Replacements in a nanobody against a Gordonia SCP domain-containing protein

Target, an SCP domain-containing protein from Gordonia: MEDELIALANAARGEGGLAGVWVHPGLVRFARAHAERLAGELNLYHQDLTPVLNETDLNWAAENIACGQPDAATAHLAWWNSPGHHANIMNPEFDQIGVGVAQGRNGTWFYVQLFGRRETLA

Starting nanobody, numbered sequentially rather than by an antibody scheme: EVQLVESGGGLVQPGGSLRLSCAASGFLVIDNFNSWVRQAPGKGLEWIGRIDDGGGLRYNPSLKSLVTISRDNSKNTLYLQMNSLRAEDTATYYCARNIIYGDEFDYWGQGTTVTVSS

Computed backbone of the complex, before any changes:
């Protein structure tokens, strides 16, 4: 599921004329950790992104979350049809991605997609 | 009516820390994009960073190591934590509401002045 969501995001960006986003190991770690938290609590909420920025070389981070969709394609479509989530996928300034997916005890899937922009220090 | 009210400014020694607050009314901070901006005496506006409606964070790369932006949605309040302050951080600090998905602002606070001096 995680690799499929990355591929879907990059396919959408390519169709829109944007550069693809690269997998960032730190974003993967945070996305997976948060997906596990959401699945454990059976609750959907955004994580605090301050630790993400503090532990990476990124100066911009944003998050798409979803739960209940049965597969990656359906989760991506839900984000695509949501203006705020769509804006994250299609932000030309983002150059990094990380995805985490986890399943709750009741079988519900939780999806976390992080985007980031590396610092461009002068 | 939309209002933003900054507080917490004052005189601080070099190397010190300060937390600024921005109390919002007339809108919910959780539903909006909000920025911190500063203006040093005789200088132009310098954007510090932004928190979006999903908790997304964006910082000016030159200030990222100095500042942390947060919010308390139950108090409808934005915060700017500043550490290791230097004389060059002397400025008036403003909070502002971004026009949705833009880099422009539709409402500004009155500002709170931070002076870094020994």
């Amino acid at each position: 599921m995680e690799d499929e969501l990355i591929a879907l995001a990059n396919a959408a960006r390519g169709e829109g004329g944007l550069a693809g986003v690269w997998v960032h190991p730190g974003l993967v770690r945070f996305a997976r950790a948060h997906a596990e938290r959401l699945a454990g609590e059976l609750n959907l909420y955004h994580q605090d992104l301050t630790p993400v920025l503090n532990e990476t070389d990124l100066n911009w981070a944003a998050e798409n979350i979803a739960c209940g969709q049965p597969d990656a394609a359906t989760a991506h479509l839900a984000w695509w049809n949501s203006p705020g989530h769509h804006a994250n996928i299609m932000n030309p300034e983002f150059d990094q991605i990380g995805v985490g997916v986890a399943q709750g005890r009741n079988g519900t899937w939780f999806y976390v997609q992080l985007f980031g922009r590396r610092e461009t220090l002068a | 009516e939309v209002q933003l009210v900054e507080s917490g400014g004052g005189l601080v020694q070099p190397g010190g820390s300060l937390r600024l607050s921005c109390a919002a009314s007339g809108f919910l901070v959780i539903d909006n994009f909000n920025s911190w901006v500063r203006q040093a005496p005789g200088k132009g506006l310098e954007w510090i960073g932004r928190i979006d409606d999903g908790g997304g964070l964006r910082y000016n790369p030159s200030l990222k190591s100095l500042v942390t932006i947060s919010r308390d949605n139950s108090k409808n309040t934005l915060y700017l934590q500043m550490n290791s302050l230097r004389a060059e951080d002397t400025a008036t600090y403003y909070c502002a509401r971004n026009i949705i998905y833009g880099d422009e602002f539709d409402y500004w606070g009155q500002g709170t002045t931070v002076t870094v001096s020994s």

All structures and binding outcomes here are computed predictions, not measurements.

Problem 1. Following R50→L and Y59→M in CDR2, how does the binder compare with the starting design? Solution. It is predicted to bind comparably, and neither replacement is kept. Binder R50 only grazes target W60, so L50 gives up little by having no steady contact. M59, like Y59, rests against target L53 and keeps the backbone hydrogen bonds to target N59, suggesting that position 59 does not need an aromatic ring.

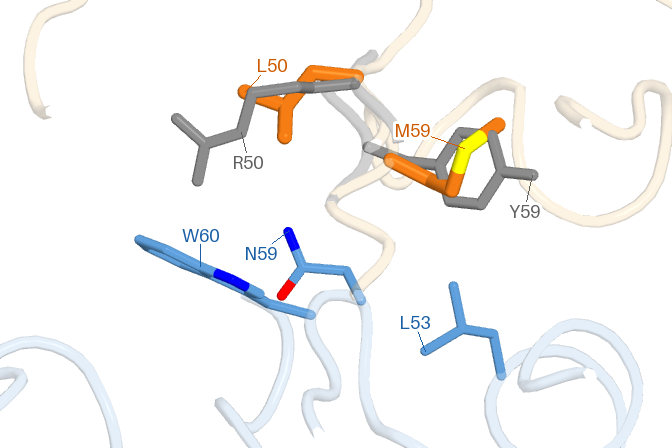
R50→L and Y59→M, with old side chains in gray, new ones in orange, and target L53, N59 and W60 in blue. In every panel, a dashed line is a polar contact in that particular model; a bond that most other predictions lack is treated as absent in the text.

Problem 2. Is the L57→Y variant worth synthesizing if the goal is tighter binding? Solution. No, it is predicted to bind far worse. In CDR2, binder L57 lies against target L49, T50 and L53 while its backbone hydrogen-bonds to that of target A61. With tyrosine, the binder cannot be placed reliably. The larger ring probably fits poorly against this mostly hydrophobic helical patch and may disturb the backbone pairing.

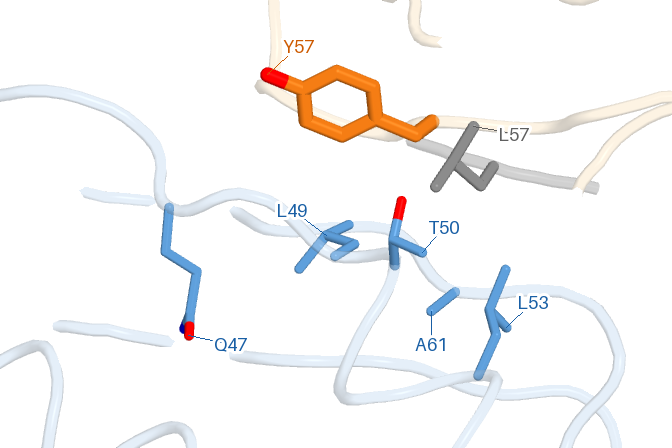
L57→Y with target L49, T50, L53 and A61.

Problem 3. Does G56→M affect how the binder binds the target? Solution. It seems to: predicted binding weakens sharply. Binder G56, in CDR2, lightly touches target L49, A61 and A62, whereas the variant has no dependable bound structure. Glycine has no side chain and plausibly lets the loop approach the target strand closely, leaving no room for methionine.

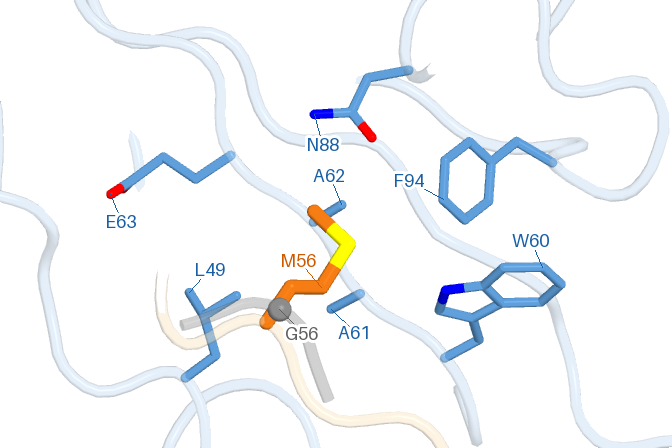
G56→M laid onto the earlier design's pose, with target L49, A61 and A62.

Problem 4. Do D52→V and G54→S together raise, lower or preserve binding? Solution. They greatly lower predicted binding. In the starting CDR2, D52 brushes target A62 and the backbone of G54 hydrogen-bonds to target H46. The variant's position on the target is uncertain, so its contacts offer no explanation. Losing a carboxylate or a flexible glycine could alter the loop, but the two effects cannot be separated.

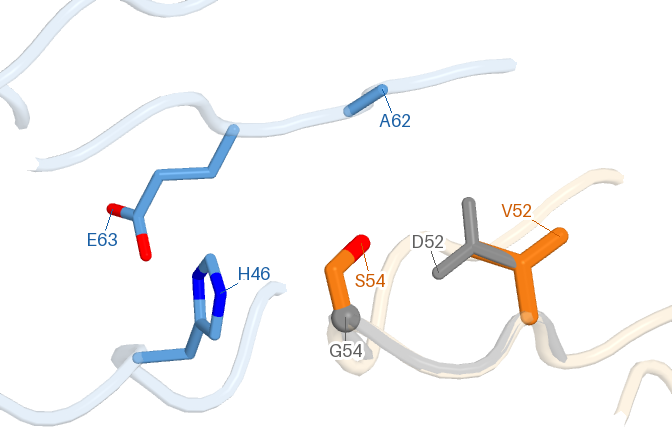
D52→V and G54→S laid onto the earlier design's pose, with target H46, A62 and E63.

Problem 5. Do D52→F and R58→N improve complementarity at the interface? Solution. No, modelled binding is far worse, and no convincing complex forms. Phenylalanine puts a bulky ring where binder D52 just reaches target A62, and asparagine shortens the CDR2 side chain that lies against target W60. Crowding at 52, lost packing at 58 or both could be responsible.

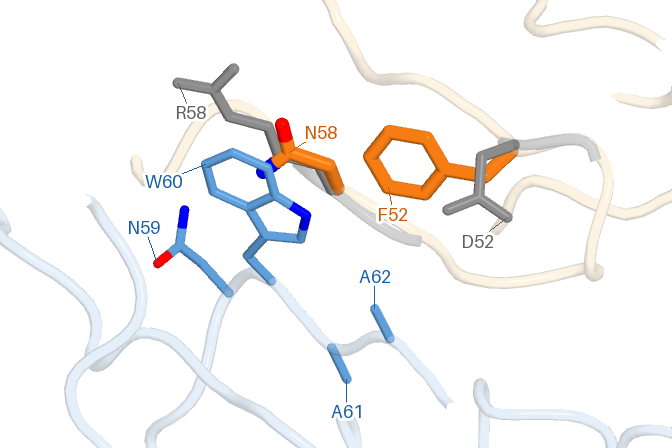
D52→F and R58→N laid onto the earlier design's pose, with target W60 and A62.

Problem 6. Following G54→L and Y59→L, how does the binder compare with the starting design, still the best so far? Solution. It is predicted to bind far better, and both replacements are carried forward. Binder L54 keeps the backbone hydrogen bond to target H46 and adds packing against target H46, G84 and H85. L59 makes the same contacts as Y59. Elsewhere, binder framework residue P61 now meets target N59, and binder T68 hydrogen-bonds to target T50. The surface newly covered by L54 is a plausible source of the gain, though neither replacement is tested alone.

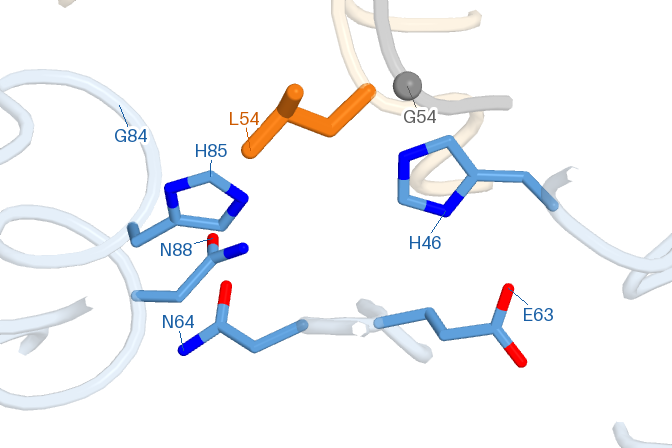
G54→L with target H46, G84 and H85.

Problem 7. Is the variant with L57→Q and R58→F worth synthesizing for tighter binding? Solution. No, it is expected to bind far worse than the best design so far. There, binder L57 sits against target L49 and L53, and binder R58 against target W60. The variant cannot be positioned with confidence. A polar amide may suit the two leucines poorly, and a rigid ring may not substitute for arginine's flexible, charged chain.

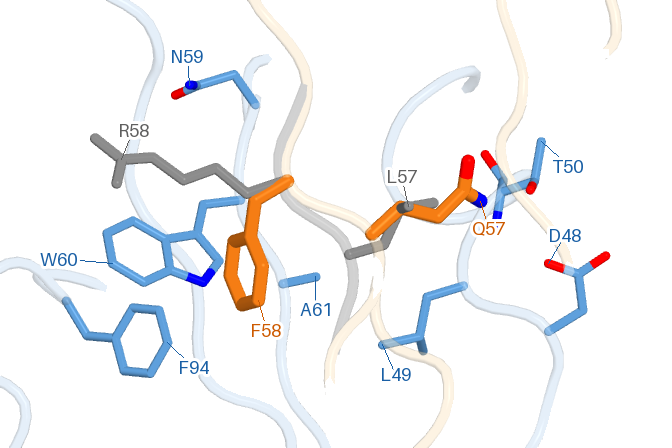
L57→Q and R58→F laid onto the earlier design's pose, with target L49, T50 and W60.

Problem 8. Do L54→S and Y101→L affect binding? Solution. They seem to: computed binding is much weaker than for the best design so far. Binder S54 retains the backbone hydrogen bond to target H46 but loses leucine's packing against target H46, G84 and H85. In CDR3, Y101 rests on target A87, whereas L101 finds no steady partner. Both losses involve the same target helix, and either could contribute.

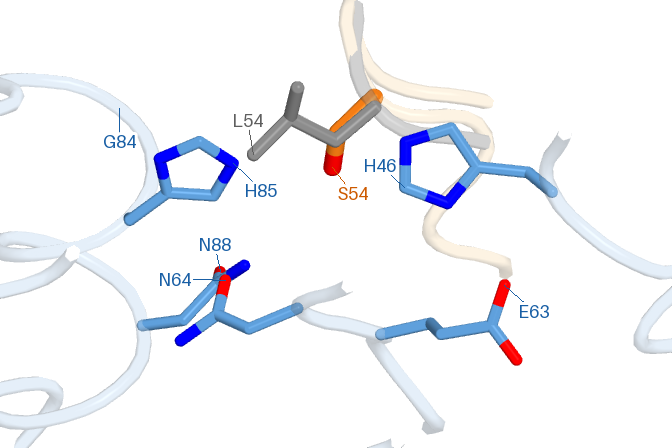
L54→S with target H46, G84 and H85.

Problem 9. Do R58→I and Y101→I raise, lower or preserve binding? Solution. They lower predicted binding far below that of the best design so far. Binder R58 and Y101 lie against target W60 and A87 respectively, and without them no reliable arrangement emerges. Short, branched isoleucine may lack the reach needed at one or both sites.

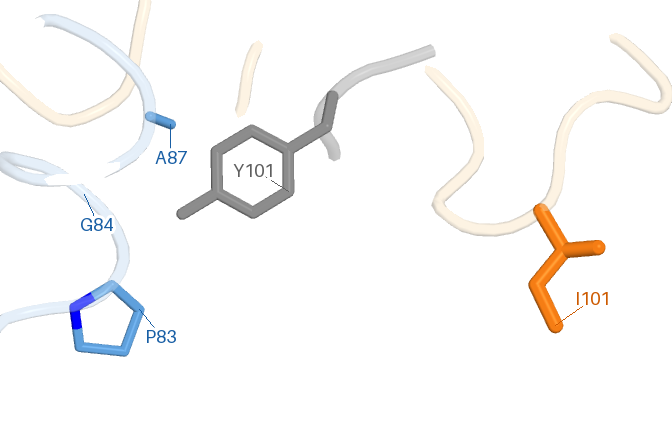
Y101→I laid onto the earlier design's pose, with target P83, G84 and A87.

Problem 10. Does R50→Q improve complementarity at the interface? Solution. No, predicted binding is about unchanged, and the best design so far keeps R50. Glutamine gives up arginine's glancing touch on target W60 and makes no steady contact of its own. As in variant 1, that touch appears to matter little.

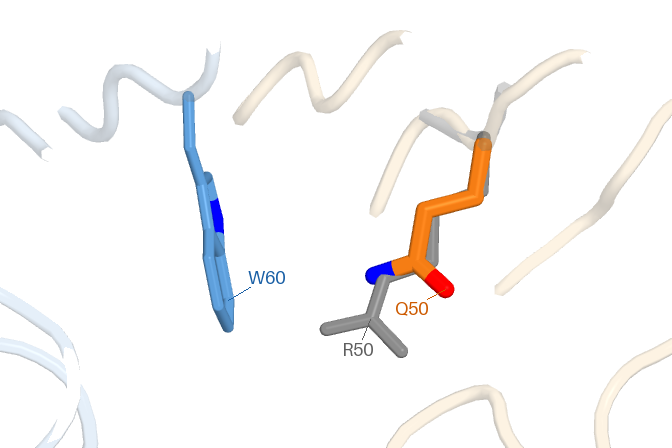
R50→Q with target W60.

Problem 11. Following L57→I and R58→K, how does the binder compare with the best design so far? Solution. It is predicted to bind comparably, and neither replacement is kept. Binder I57 preserves the packing against target L49 and L53 and the backbone pairing with target A61, while binder K58 still lies against target W60. The contacts from binder P61 and T68 gained in variant 6 disappear at no evident cost. An aliphatic residue at 57 and a long, positively charged one at 58 seem sufficient.

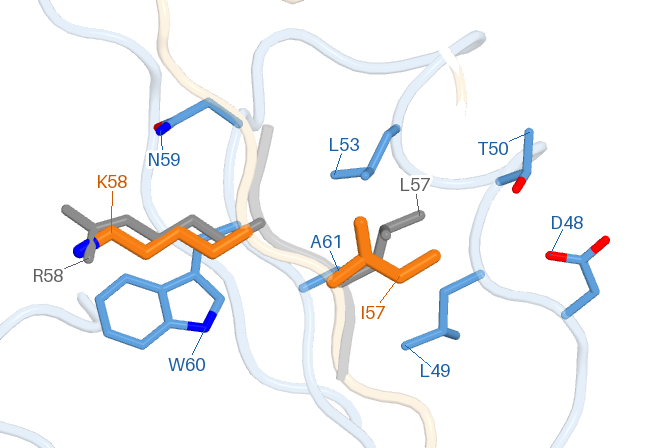
L57→I and R58→K with target L49, L53, W60 and A61.

Problem 12. Is the variant with R50→Q and G102→T worth synthesizing for tighter binding? Solution. Yes, likely so: it is predicted to bind better and becomes the best design so far. Binder Q50 again loses the faint contact with target W60, and in CDR3 neither G102 nor T102 steadily touches the target. Since R50→Q alone is neutral, the gain appears to depend on G102→T, by itself or together with Q50. The contacts do not explain why.

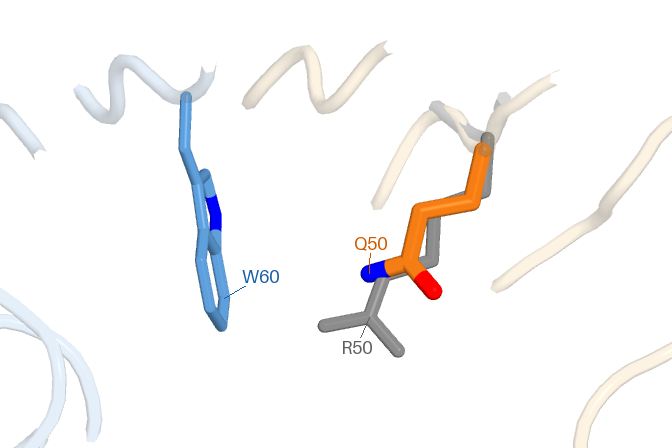
R50→Q with target W60.

Problem 13. Do L54→G and L59→Y affect binding? Solution. They seem to: predicted binding weakens, so both leucines stay. The backbone hydrogen bonds survive at both positions, and binder Y59 still meets target L53. However, binder G54 no longer covers target H46, G84 and H85, and the framework contacts gained in variant 6 are lost. This supports the value of the leucine pair without separating its members.

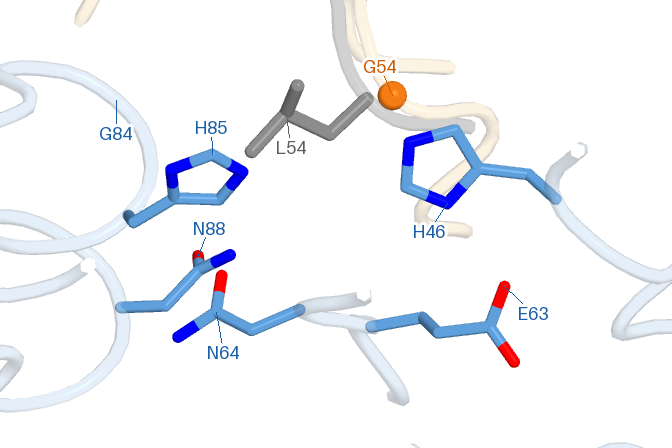
L54→G with target H46, G84 and H85.

Problem 14. Does D52→Q raise, lower or preserve binding? Solution. It roughly preserves predicted binding and is not kept. Binder D52 only skims target N88 in the best design so far, while the longer glutamine lies against target W60. Meanwhile, binder L54 stops packing against target H46, and binder T68 loses its hydrogen bond to target T50. The gain and losses may offset each other.

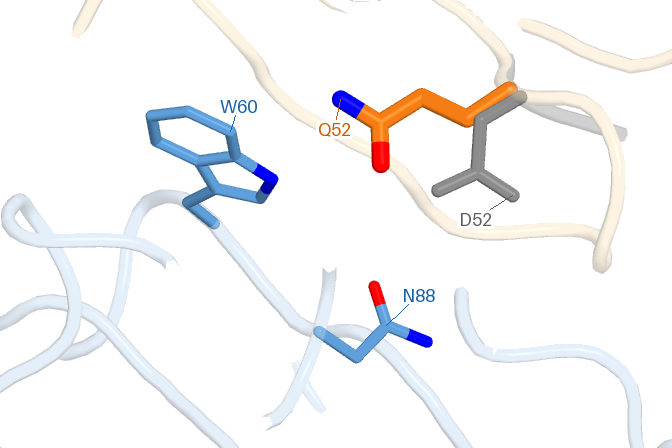
D52→Q with target W60 and N88.

Problem 15. Does D52→E improve complementarity at the interface? Solution. Yes, modelled binding improves, and E52 joins the best design so far. In place of aspartate's light touch on target N88, glutamate hydrogen-bonds to target W60. The same two contacts are lost as with glutamine, which points to this bond as the advantage. Aspartate has the charge and glutamine the length, but a carboxylate on the longer chain seems best placed to accept a hydrogen bond from tryptophan.

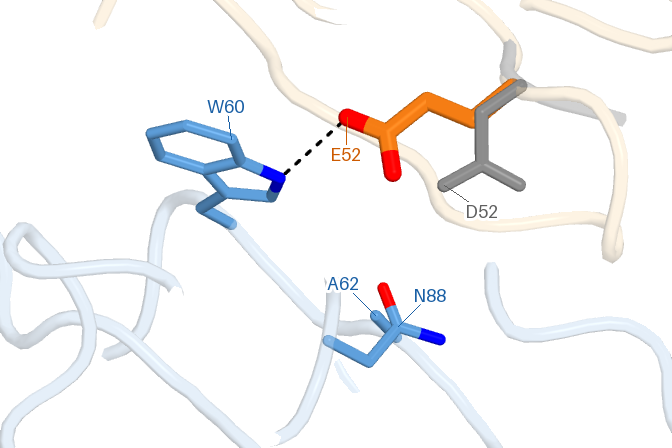
D52→E with target W60, A62 and N88.

Problem 16. Following G55→E and Y101→M, how does the binder compare with the best design so far? Solution. It is predicted to bind worse, and neither replacement is kept. In CDR2, G55 grazes target L49, whereas E55 lies against target H46. Binder L54 loses its backbone hydrogen bond to that histidine, although binder T68 regains its bond to target T50. Binder Y101 covers target G84 and A87 and hydrogen-bonds to the G84 backbone, and M101 does none of this. A shifted CDR2, the missing tyrosine or both could explain the decline.

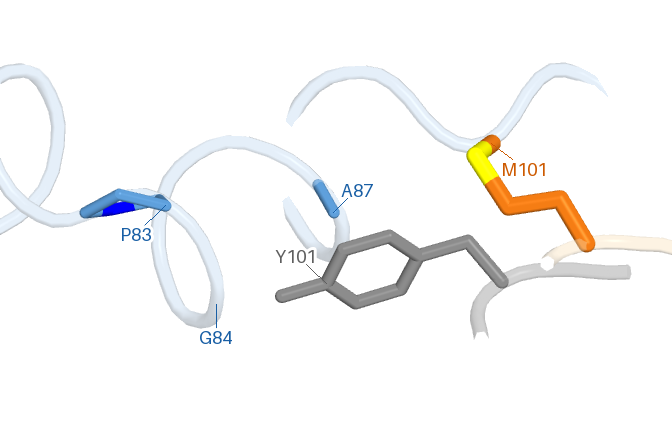
Y101→M with target P83, G84 and A87.

The best design overall is variant 15, which carries R50→Q, D52→E, G54→L, Y59→L and G102→T. It is predicted to bind far better than the starting design, and its interface is modelled with confidence.

Its sequence: EVQLVESGGGLVQPGGSLRLSCAASGFLVIDNFNSWVRQAPGKGLEWIGQIEDLGGLRLNPSLKSLVTISRDNSKNTLYLQMNSLRAEDTATYYCARNIIYTDEFDYWGQGTTVTVSS

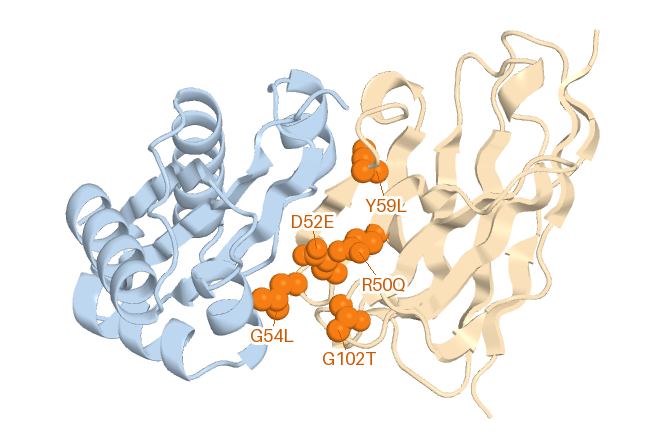
The whole final complex, with the target in pale blue, the binder in pale orange and the side chains that differ from the start as orange spheres.

The predictions favor a binder whose CDR2 backbone, at positions 57 and 59, pairs with the target strand at A61 and N59. Along that stretch they favor leucine or isoleucine at 57 against target L49, arginine or lysine at 58 against target W60, and a hydrophobic side chain at 59 against target L53. Glutamate suits binder position 52, where it hydrogen-bonds to target W60. Leucine at 54 and tyrosine at 101 cover the target helix around G84, though the evidence for each comes from paired replacements.

The binder's framework also takes part. Its K64, never varied, hydrogen-bonds to the backbone of target L53, T56 and L58 and forms a salt bridge with target E119, while binder P61 and T68 rest against target N59 and T50. Binder position 50 is tolerant, and threonine at 102 is favored alongside Q50 despite having no steady target contact.

The predictions argue most directly against methionine in place of binder G56 and tyrosine at 57. With less certainty, because the replacements come in pairs, they also disfavor valine or phenylalanine at 52, a small residue at 54, glutamate at 55, glutamine at 57, an uncharged residue at 58 and the loss of tyrosine at 101.